# Shaping a minibinder against 6-O-methylguanine-DNA methyltransferase

The target is 6-O-methylguanine-DNA methyltransferase, a DNA repair protein, from Geotrichum candidum. The binding site spans a loop bearing arginines and a neighbouring helical surface of hydrophobic and acidic residues.

Target sequence: MVSDEAAQHYQLIYAAVRAVPAGRVTTYGRIAALTGRPRNARQVGYALKHLPRAEATTTTHFSTANVPWWRIIGSGGIVSMREAVADRDRQVEALQAEGVEVNGYKVDMRQYEWVLSQAQEEAVIDRLVSLE

Starting minibinder, 94 residues: MSKKKKKKKKEKELQALLKNPKTVESMKDFIKEKSKGNKEAEEIFKDLLGSDAGFRFMLRRGIKKAVENGVEPGNAFEFVYNFMLKEKKKDNEQ

Co-folded model of the target and the binder:
Amino acid sequence: MVSDEAAQHYQLIYAAVRAVPAGRVTTYGRIAALTGRPRNARQVGYALKHLPRAEATTTTHFSTANVPWWRIIGSGGIVSMREAVADRDRQVEALQAEGVEVNGYKVDMRQYEWVLSQAQEEAVIDRLVSLE
Amino acid sequence: MSKKKKKKKKEKELQALLKNPKTVESMKDFIKEKSKGNKEAEEIFKDLLGSDAGFRFMLRRGIKKAVENGVEPGNAFEFVYNFMLKEKKKDNEQ
């Protein structure tokens, strides 16, 4: 059961995921930290699993049409989390469509990880806090 | 100074904390000292103190809440401490 506070945090997670640029990836744990709950990587996974499908939602809310869920992967670059919106093959296809190399369900994080300077990180955080 | 001017000055002083590069470390030091010897508080803050992004998020959120509540700038750190403690207790209950 999703409480009002959990639902509000899901919105924050979706907004954070939208900040990840095309052709880059990050981890569930990194999104958890950026939304102020660094221990809650599994909650990020649950939020993405509950992401409404584009065909089943209104146009004014977060959905698979406007949240790049495929850019969030496991630590070490692993595309294998069962908590994702779609199966791992569809996630791999989405990454490849953006030019991210995936080799045996693994992404080279040294090449593709979204790396933020402290100033960039603060700008993202400021934007996320302003949404609340 | 009028009430409106005093309120706006307080808001400016609180917001200026976020632009000061020493604020993050000063707030971390405040938390470490205030929670010292309190096992519950030390446990609650452990993960936050170990995550730079997580800490910065909660600090900014706490300052925003302080502005909303008209907190005196000299009380900002104590207000943010209590805010973070309350929010992390809620997080641990979910």

All structures and binding effects here are computed rather than measured, and may be mistaken. Each variant is built on, and compared with, the incumbent, meaning the best design so far. Swaps are always in the binder.

## Helix 4 and its approach from helix 3

The first variant is Asp47Phe + Arg56Met. Binder Asp47 forms a salt bridge with target Arg39, while binder Arg56 pairs with target Glu122 and rests against Gln118. With these swaps, predicted binding comes out weaker than for the starting design. The phenylalanine lies against target Arg39 and the methionine against Glu122 and Ile125, but this packing probably fails to repay the lost charge pairing.

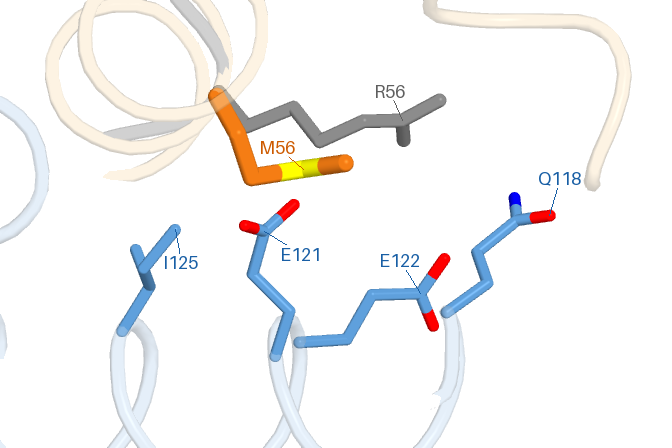
Arg56Met near target Gln118, Glu122 and Ile125, with the old side chain gray, the new one orange and target residues blue. The close-ups each come from a single predicted structure, whose polar contacts are dashed; the description keeps to bonds found in a majority of the models.

In Asp52Asn + Phe57Ile, the original aspartate sits near the like-charged target Glu121, and the phenylalanine contacts target Leu12, Thr35, Gly36, Ile125 and Val129. In silico, the pair should lower affinity sharply. No reliable bound arrangement emerges. Losing the broad ring plausibly outweighs any relief of repulsion, though the swaps are not separated.

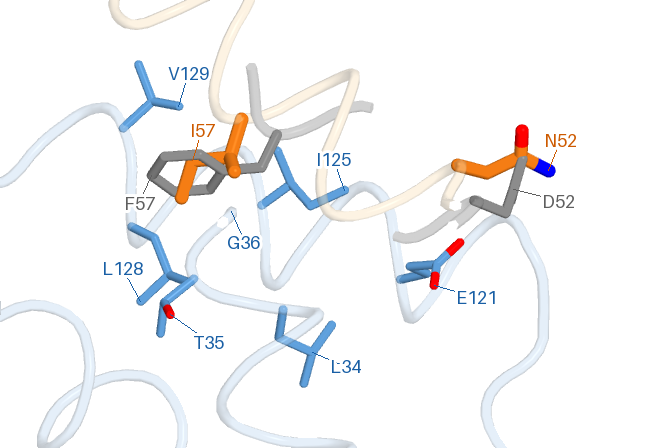
Phe57Ile and Asp52Asn beside target Thr35, Gly36, Glu121 and Ile125.

## The flanking helices

Lys32Glu + Lys88Gln changes a helix 2 lysine with no lasting target contact and a helix 5 lysine that hydrogen-bonds to the backbone of target Gly36. If the binder takes on both, its engagement is predicted to be preserved. Binder Gln88 keeps the hydrogen bond, suggesting that a neutral donor suffices. Binder Met58 and Asn92 gain contacts with target Gly36 and Arg39 respectively, but the starting design remains the incumbent.

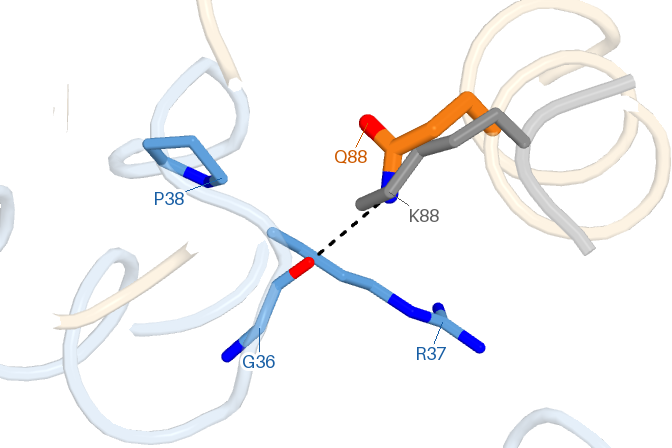
Lys88Gln beside target Gly36, Arg37 and Pro38.

Glu11Lys reverses a charge in helix 1, at a position with no regular target partner. Computed binding comes out about equal to the incumbent's, and the swap is not kept. The lysine also finds no partner, which probably explains the indifference.

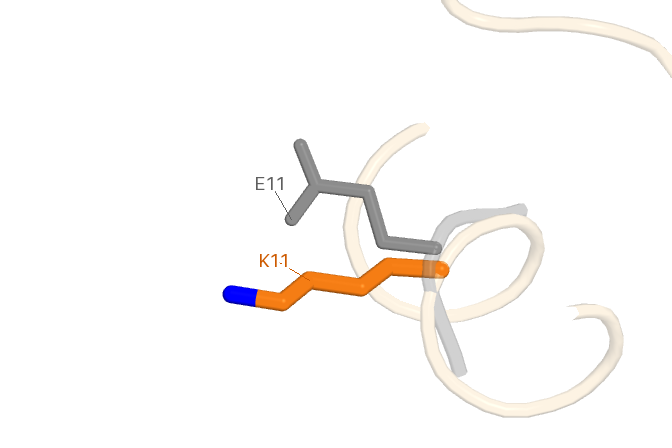
Glu11Lys, with no target residue near enough to draw.

## Helix 4 and the preceding loop

In Leu48Gln + Ala53Pro, the leucine only grazes target Gly36, whereas the alanine nestles against target Ala33 and Leu34. In silico, these swaps should greatly lower affinity. The binder cannot be placed with confidence. Proline may distort the start of helix 4, or glutamine may disturb the binder's own packing.

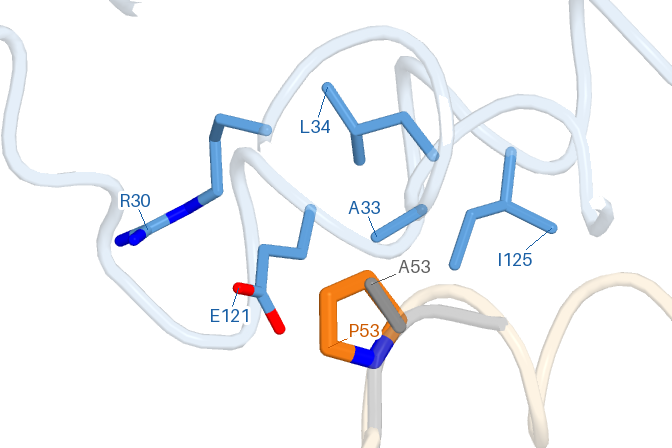
Ala53Pro beside target Ala33, Leu34 and Glu121.

Ser51Gly removes a loop side chain that leans on target Pro38. If the binder takes on this swap, its engagement is expected to be severely impaired. The complex has no well-defined geometry. Glycine both gives up the contact and frees the backbone, so serine may help hold the turn into helix 4.

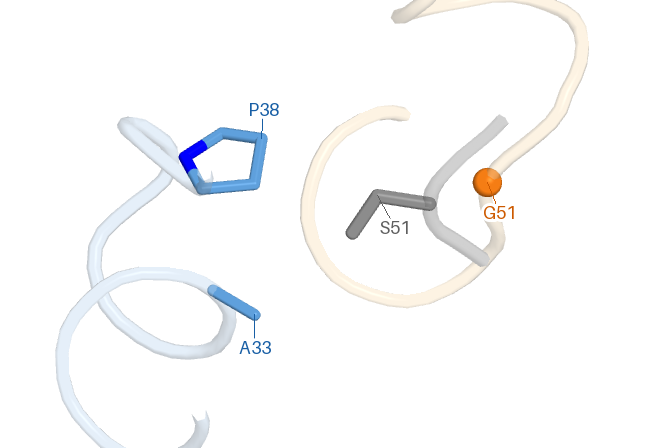
Ser51Gly beside target Ala33 and Pro38.

Phe57Met replaces the ring that reaches from target Leu12, Thr35 and Gly36 to Ile125 and Val129. Predicted binding comes out weaker than for the incumbent. Methionine covers much of this patch and touches target Leu128, but misses Leu12. A flexible chain probably fills the space less well than a rigid, flat ring.

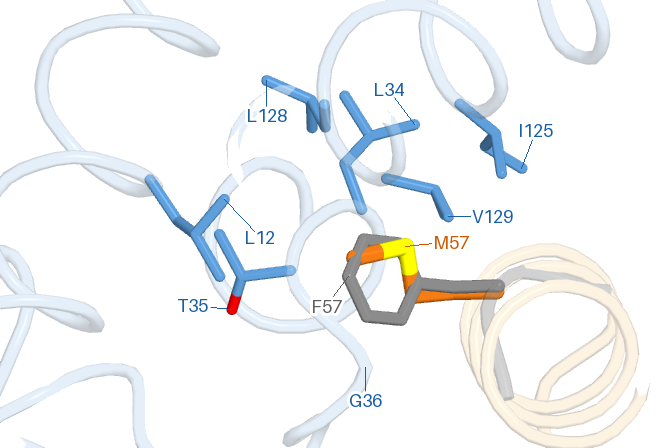
Phe57Met among target Leu12, Thr35, Ile125, Leu128 and Val129.

Ala53Lys + Lys64Gly alters the alanine against target Ala33 and Leu34, and a lysine that hydrogen-bonds to the backbone of target Val129 and Glu132. In silico, affinity should fall steeply. No dependable binding mode appears. Crowding at binder position 53 could be responsible, as could glycine's loss of hydrogen bonds and helix stability.

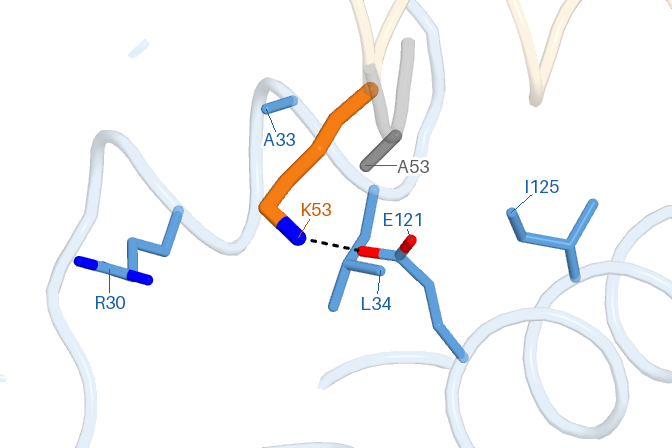
Ala53Lys beside target Arg30, Ala33 and Leu34.

## Helix 5 and the target loop

Asp91Glu lengthens an acidic side chain that lies along target Arg37 and forms a salt bridge with it. If the binder takes on this swap, its engagement is predicted to be enhanced, and the variant becomes the incumbent. Glutamate makes the same contacts, so they do not explain the gain. Its extra methylene may allow a more relaxed salt bridge.

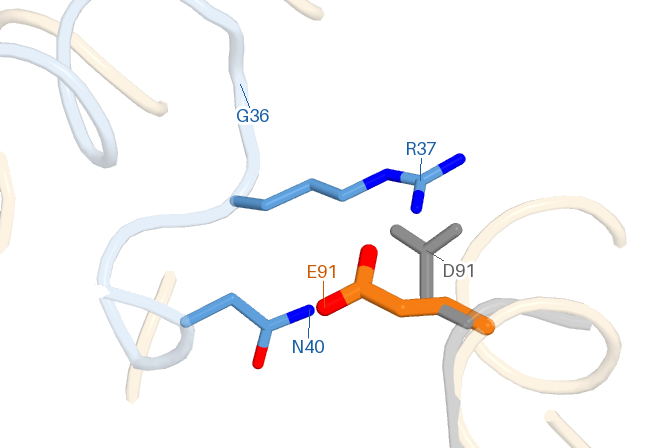
Asp91Glu beside target Gly36, Arg37 and Asn40.

## The contact face of helix 4

Arg60Tyr replaces an arginine that pairs with target Asp126 and lies across Ile125 and Val129. Modelled binding comes out far weaker than for the incumbent. Tyrosine contacts target Glu122 and Ile125 but no longer Asp126 or Val129. Arginine probably suits this acidic and hydrophobic surface by supplying charge and packing together.

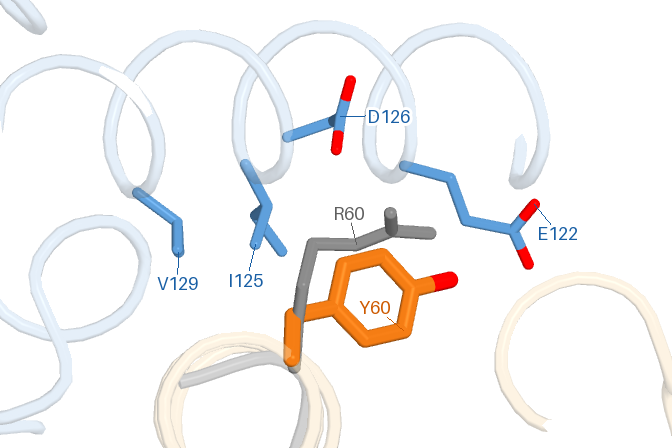
Arg60Tyr beside target Glu122, Ile125, Asp126 and Val129.

Ala53Leu + Phe57Leu enlarges the residue against target Ala33 and Leu34 and shrinks the one in the patch around target Leu12 and Ile125. In silico, the pair should lower affinity markedly. The binder's placement becomes uncertain. Both positions stay hydrophobic, which suggests that shape matters at one or both.

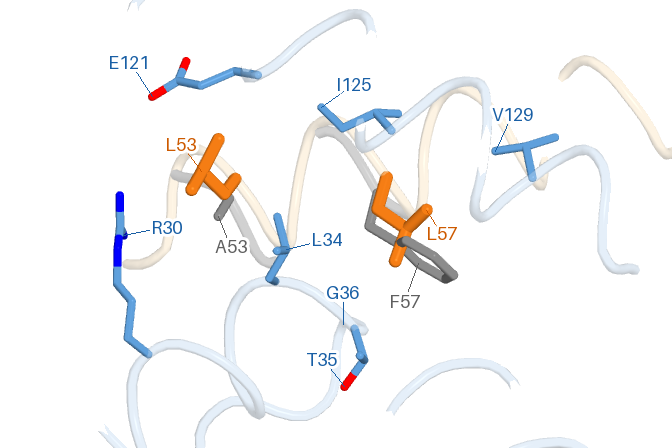
Phe57Leu and Ala53Leu beside target Leu34, Thr35, Ile125 and Val129.

Ser51Pro + Arg60Lys changes the serine on target Pro38 and the arginine paired with target Asp126. With both in place, engagement is expected to be greatly impaired. Proline makes no persistent contact, and binder Ala53 slips off target Ala33. Lysine bridges to target Glu122 and Asp126 but misses Val129. Keeping the charge is apparently not enough when the loop and packing also change.

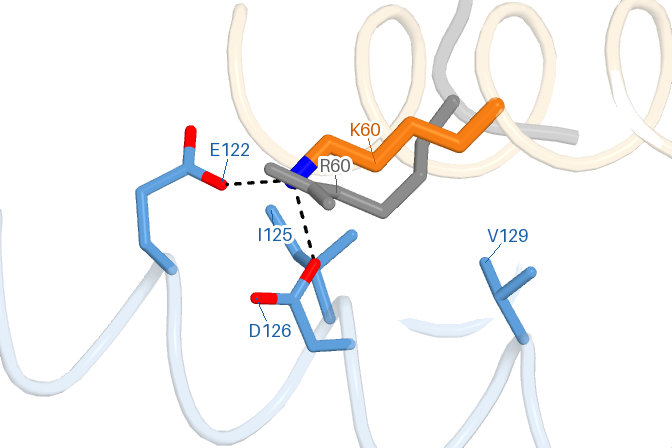
Arg60Lys beside target Glu122, Ile125, Asp126 and Val129.

## Around the target loop

In Asp47Ala + Gly54Ala, the aspartate forms a salt bridge with target Arg39, and the glycine shares a backbone hydrogen bond with target Ala33. Predicted binding comes out stronger than for the incumbent, and both swaps are carried forward with Asp91Glu. Binder Ala47 still touches target Arg39. Binder Ala54 keeps the hydrogen bond and now fits against target Ala33, Gly36 and Pro38. Its methyl may fill a small gap and steady the helix, but neither swap can be credited alone.

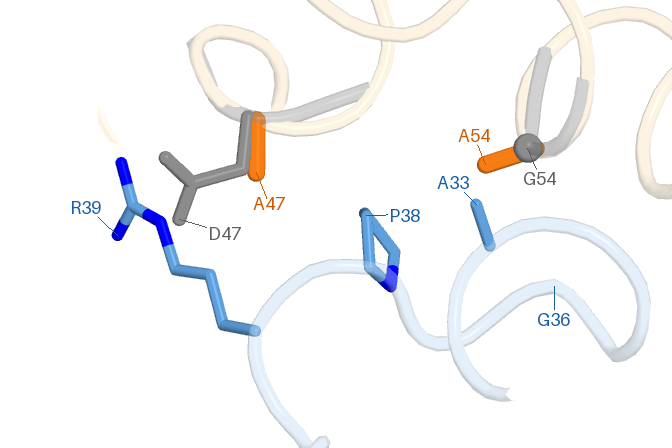
Gly54Ala and Asp47Ala beside target Ala33, Gly36, Pro38 and Arg39.

Glu43Lys + Glu91Tyr replaces a glutamate that brushes target Arg39 and another paired with target Arg37. In silico, this should lower affinity. The lysine has no stable contact, while tyrosine rests on target Arg37 and hydrogen-bonds to it. That neutral interaction is probably a poor substitute for the salt bridge, although the added positive charge may also contribute.

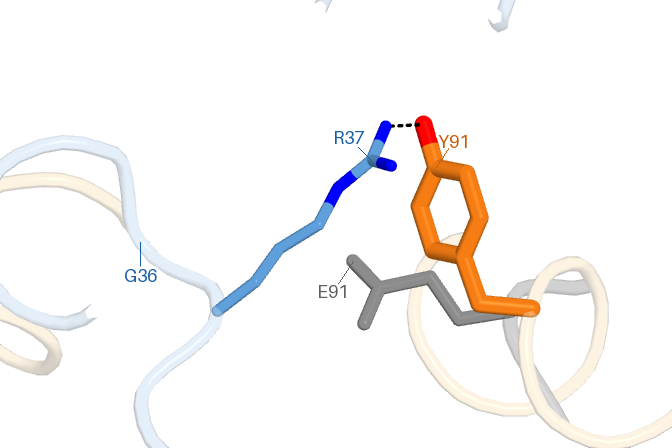
Glu91Tyr beside target Gly36 and Arg37.

## The acidic rim

In Ala53Ser + Arg61Leu, the alanine touches target Ala33 and Leu34, while the arginine only skims target Val129 and Glu132 in the incumbent. If the binder takes on both, its engagement is predicted to be enhanced, making this the new incumbent. Serine stays against target Ala33 and hydrogen-bonds to Glu121, and leucine settles onto target Val129 and Glu132. Either the compact donor or the closer packing could explain the gain.

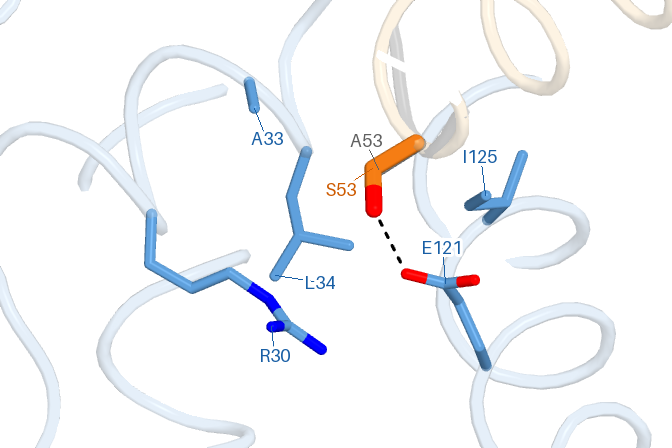
Ala53Ser beside target Ala33, Leu34 and Glu121.

Lys65Asn shortens a side chain in marginal contact with target Glu132. Computed binding comes out about equal to the incumbent's, so lysine stays. Asparagine makes no sustained contact, suggesting that the original one contributes little.

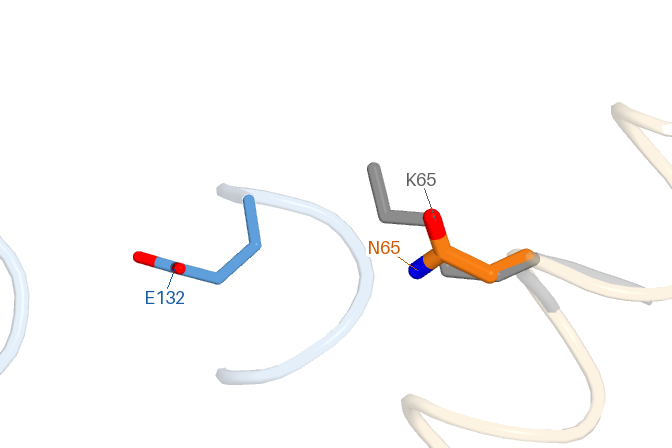
Lys65Asn beside target Glu132.

Lys90Arg changes a residue that scarcely reaches target Glu5. In silico, it should not alter affinity, and it is not adopted. Arginine's contact is just as tenuous, so this position probably lies too far out for the difference to matter.

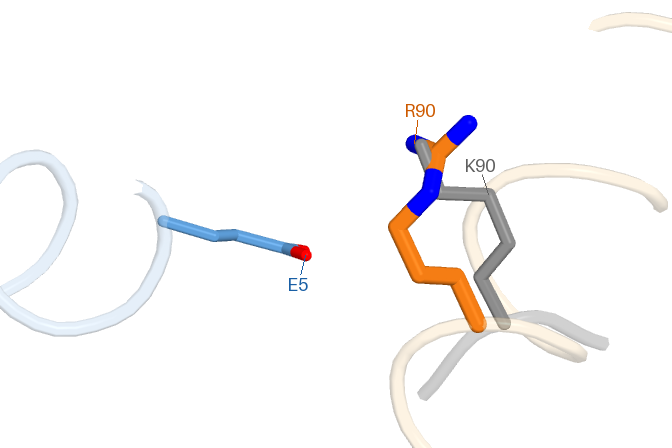
Lys90Arg beside target Glu5.

## Helices 3 and 4 against the target loop

Ala47Trp + Ala54Leu enlarges the alanine on target Arg39 and the one against target Ala33, Gly36 and Pro38. If the binder takes on both, its engagement is expected to be severely impaired. No convincing complex forms in the model. Leucine may overfill a space suited to a methyl group, though tryptophan's bulk could also interfere.

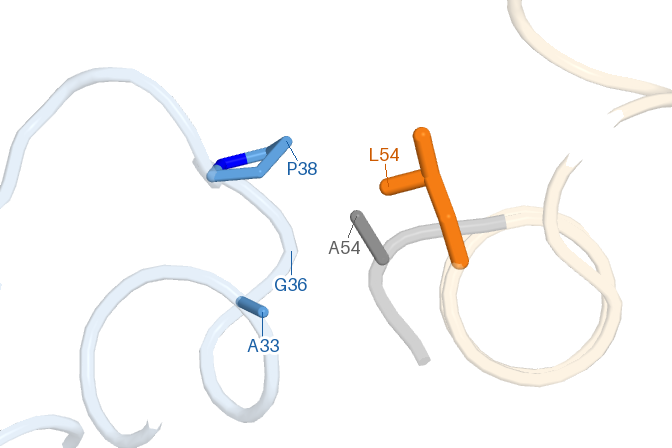
Ala54Leu beside target Ala33, Gly36 and Pro38.

## The whole interface

The best design carries Asp47Ala + Ala53Ser + Gly54Ala + Arg61Leu + Asp91Glu. Its predicted binding is far stronger than the starting design's, and its interface is modelled with confidence.

Final sequence: MSKKKKKKKKEKELQALLKNPKTVESMKDFIKEKSKGNKEAEEIFKALLGSDSAFRFMLRLGIKKAVENGVEPGNAFEFVYNFMLKEKKKENEQ

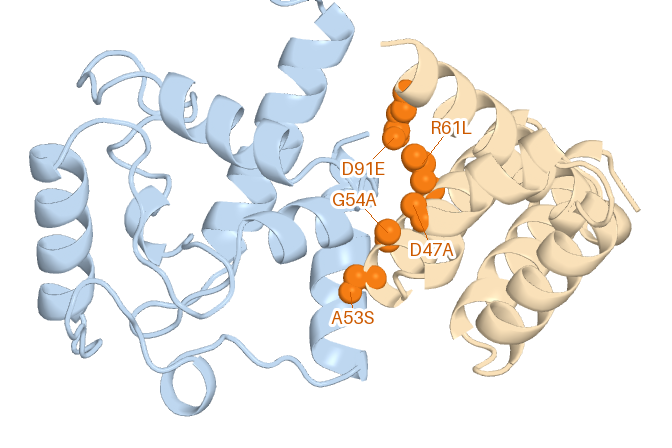
The final complex, with the target pale blue, the binder pale orange and side chains that differ from the start as orange spheres.

The predictions favor an interface carried by binder helix 4. An aromatic Phe57 covers the hydrophobic patch around target Leu12, Ile125 and Val129, and binder Arg60 combines packing with salt bridges to target Glu122 and Asp126. Beside the target loop, they favor binder Ser51 against target Pro38 and the longer acid, binder Glu91, against target Arg37. At binder position 88, either lysine or glutamine can donate a hydrogen bond to the target backbone.

On the less direct evidence of paired swaps, the predictions also favor small residues at binder positions 47, 53 and 54, with Ser53 offering a hydroxyl to target Glu121, and a hydrophobic leucine at position 61. They argue against bulk at those small positions, proline at 51 or 53, glycine at 51, aliphatic replacements for Phe57, and trading the charged side chains at 60 or 91 for tyrosine.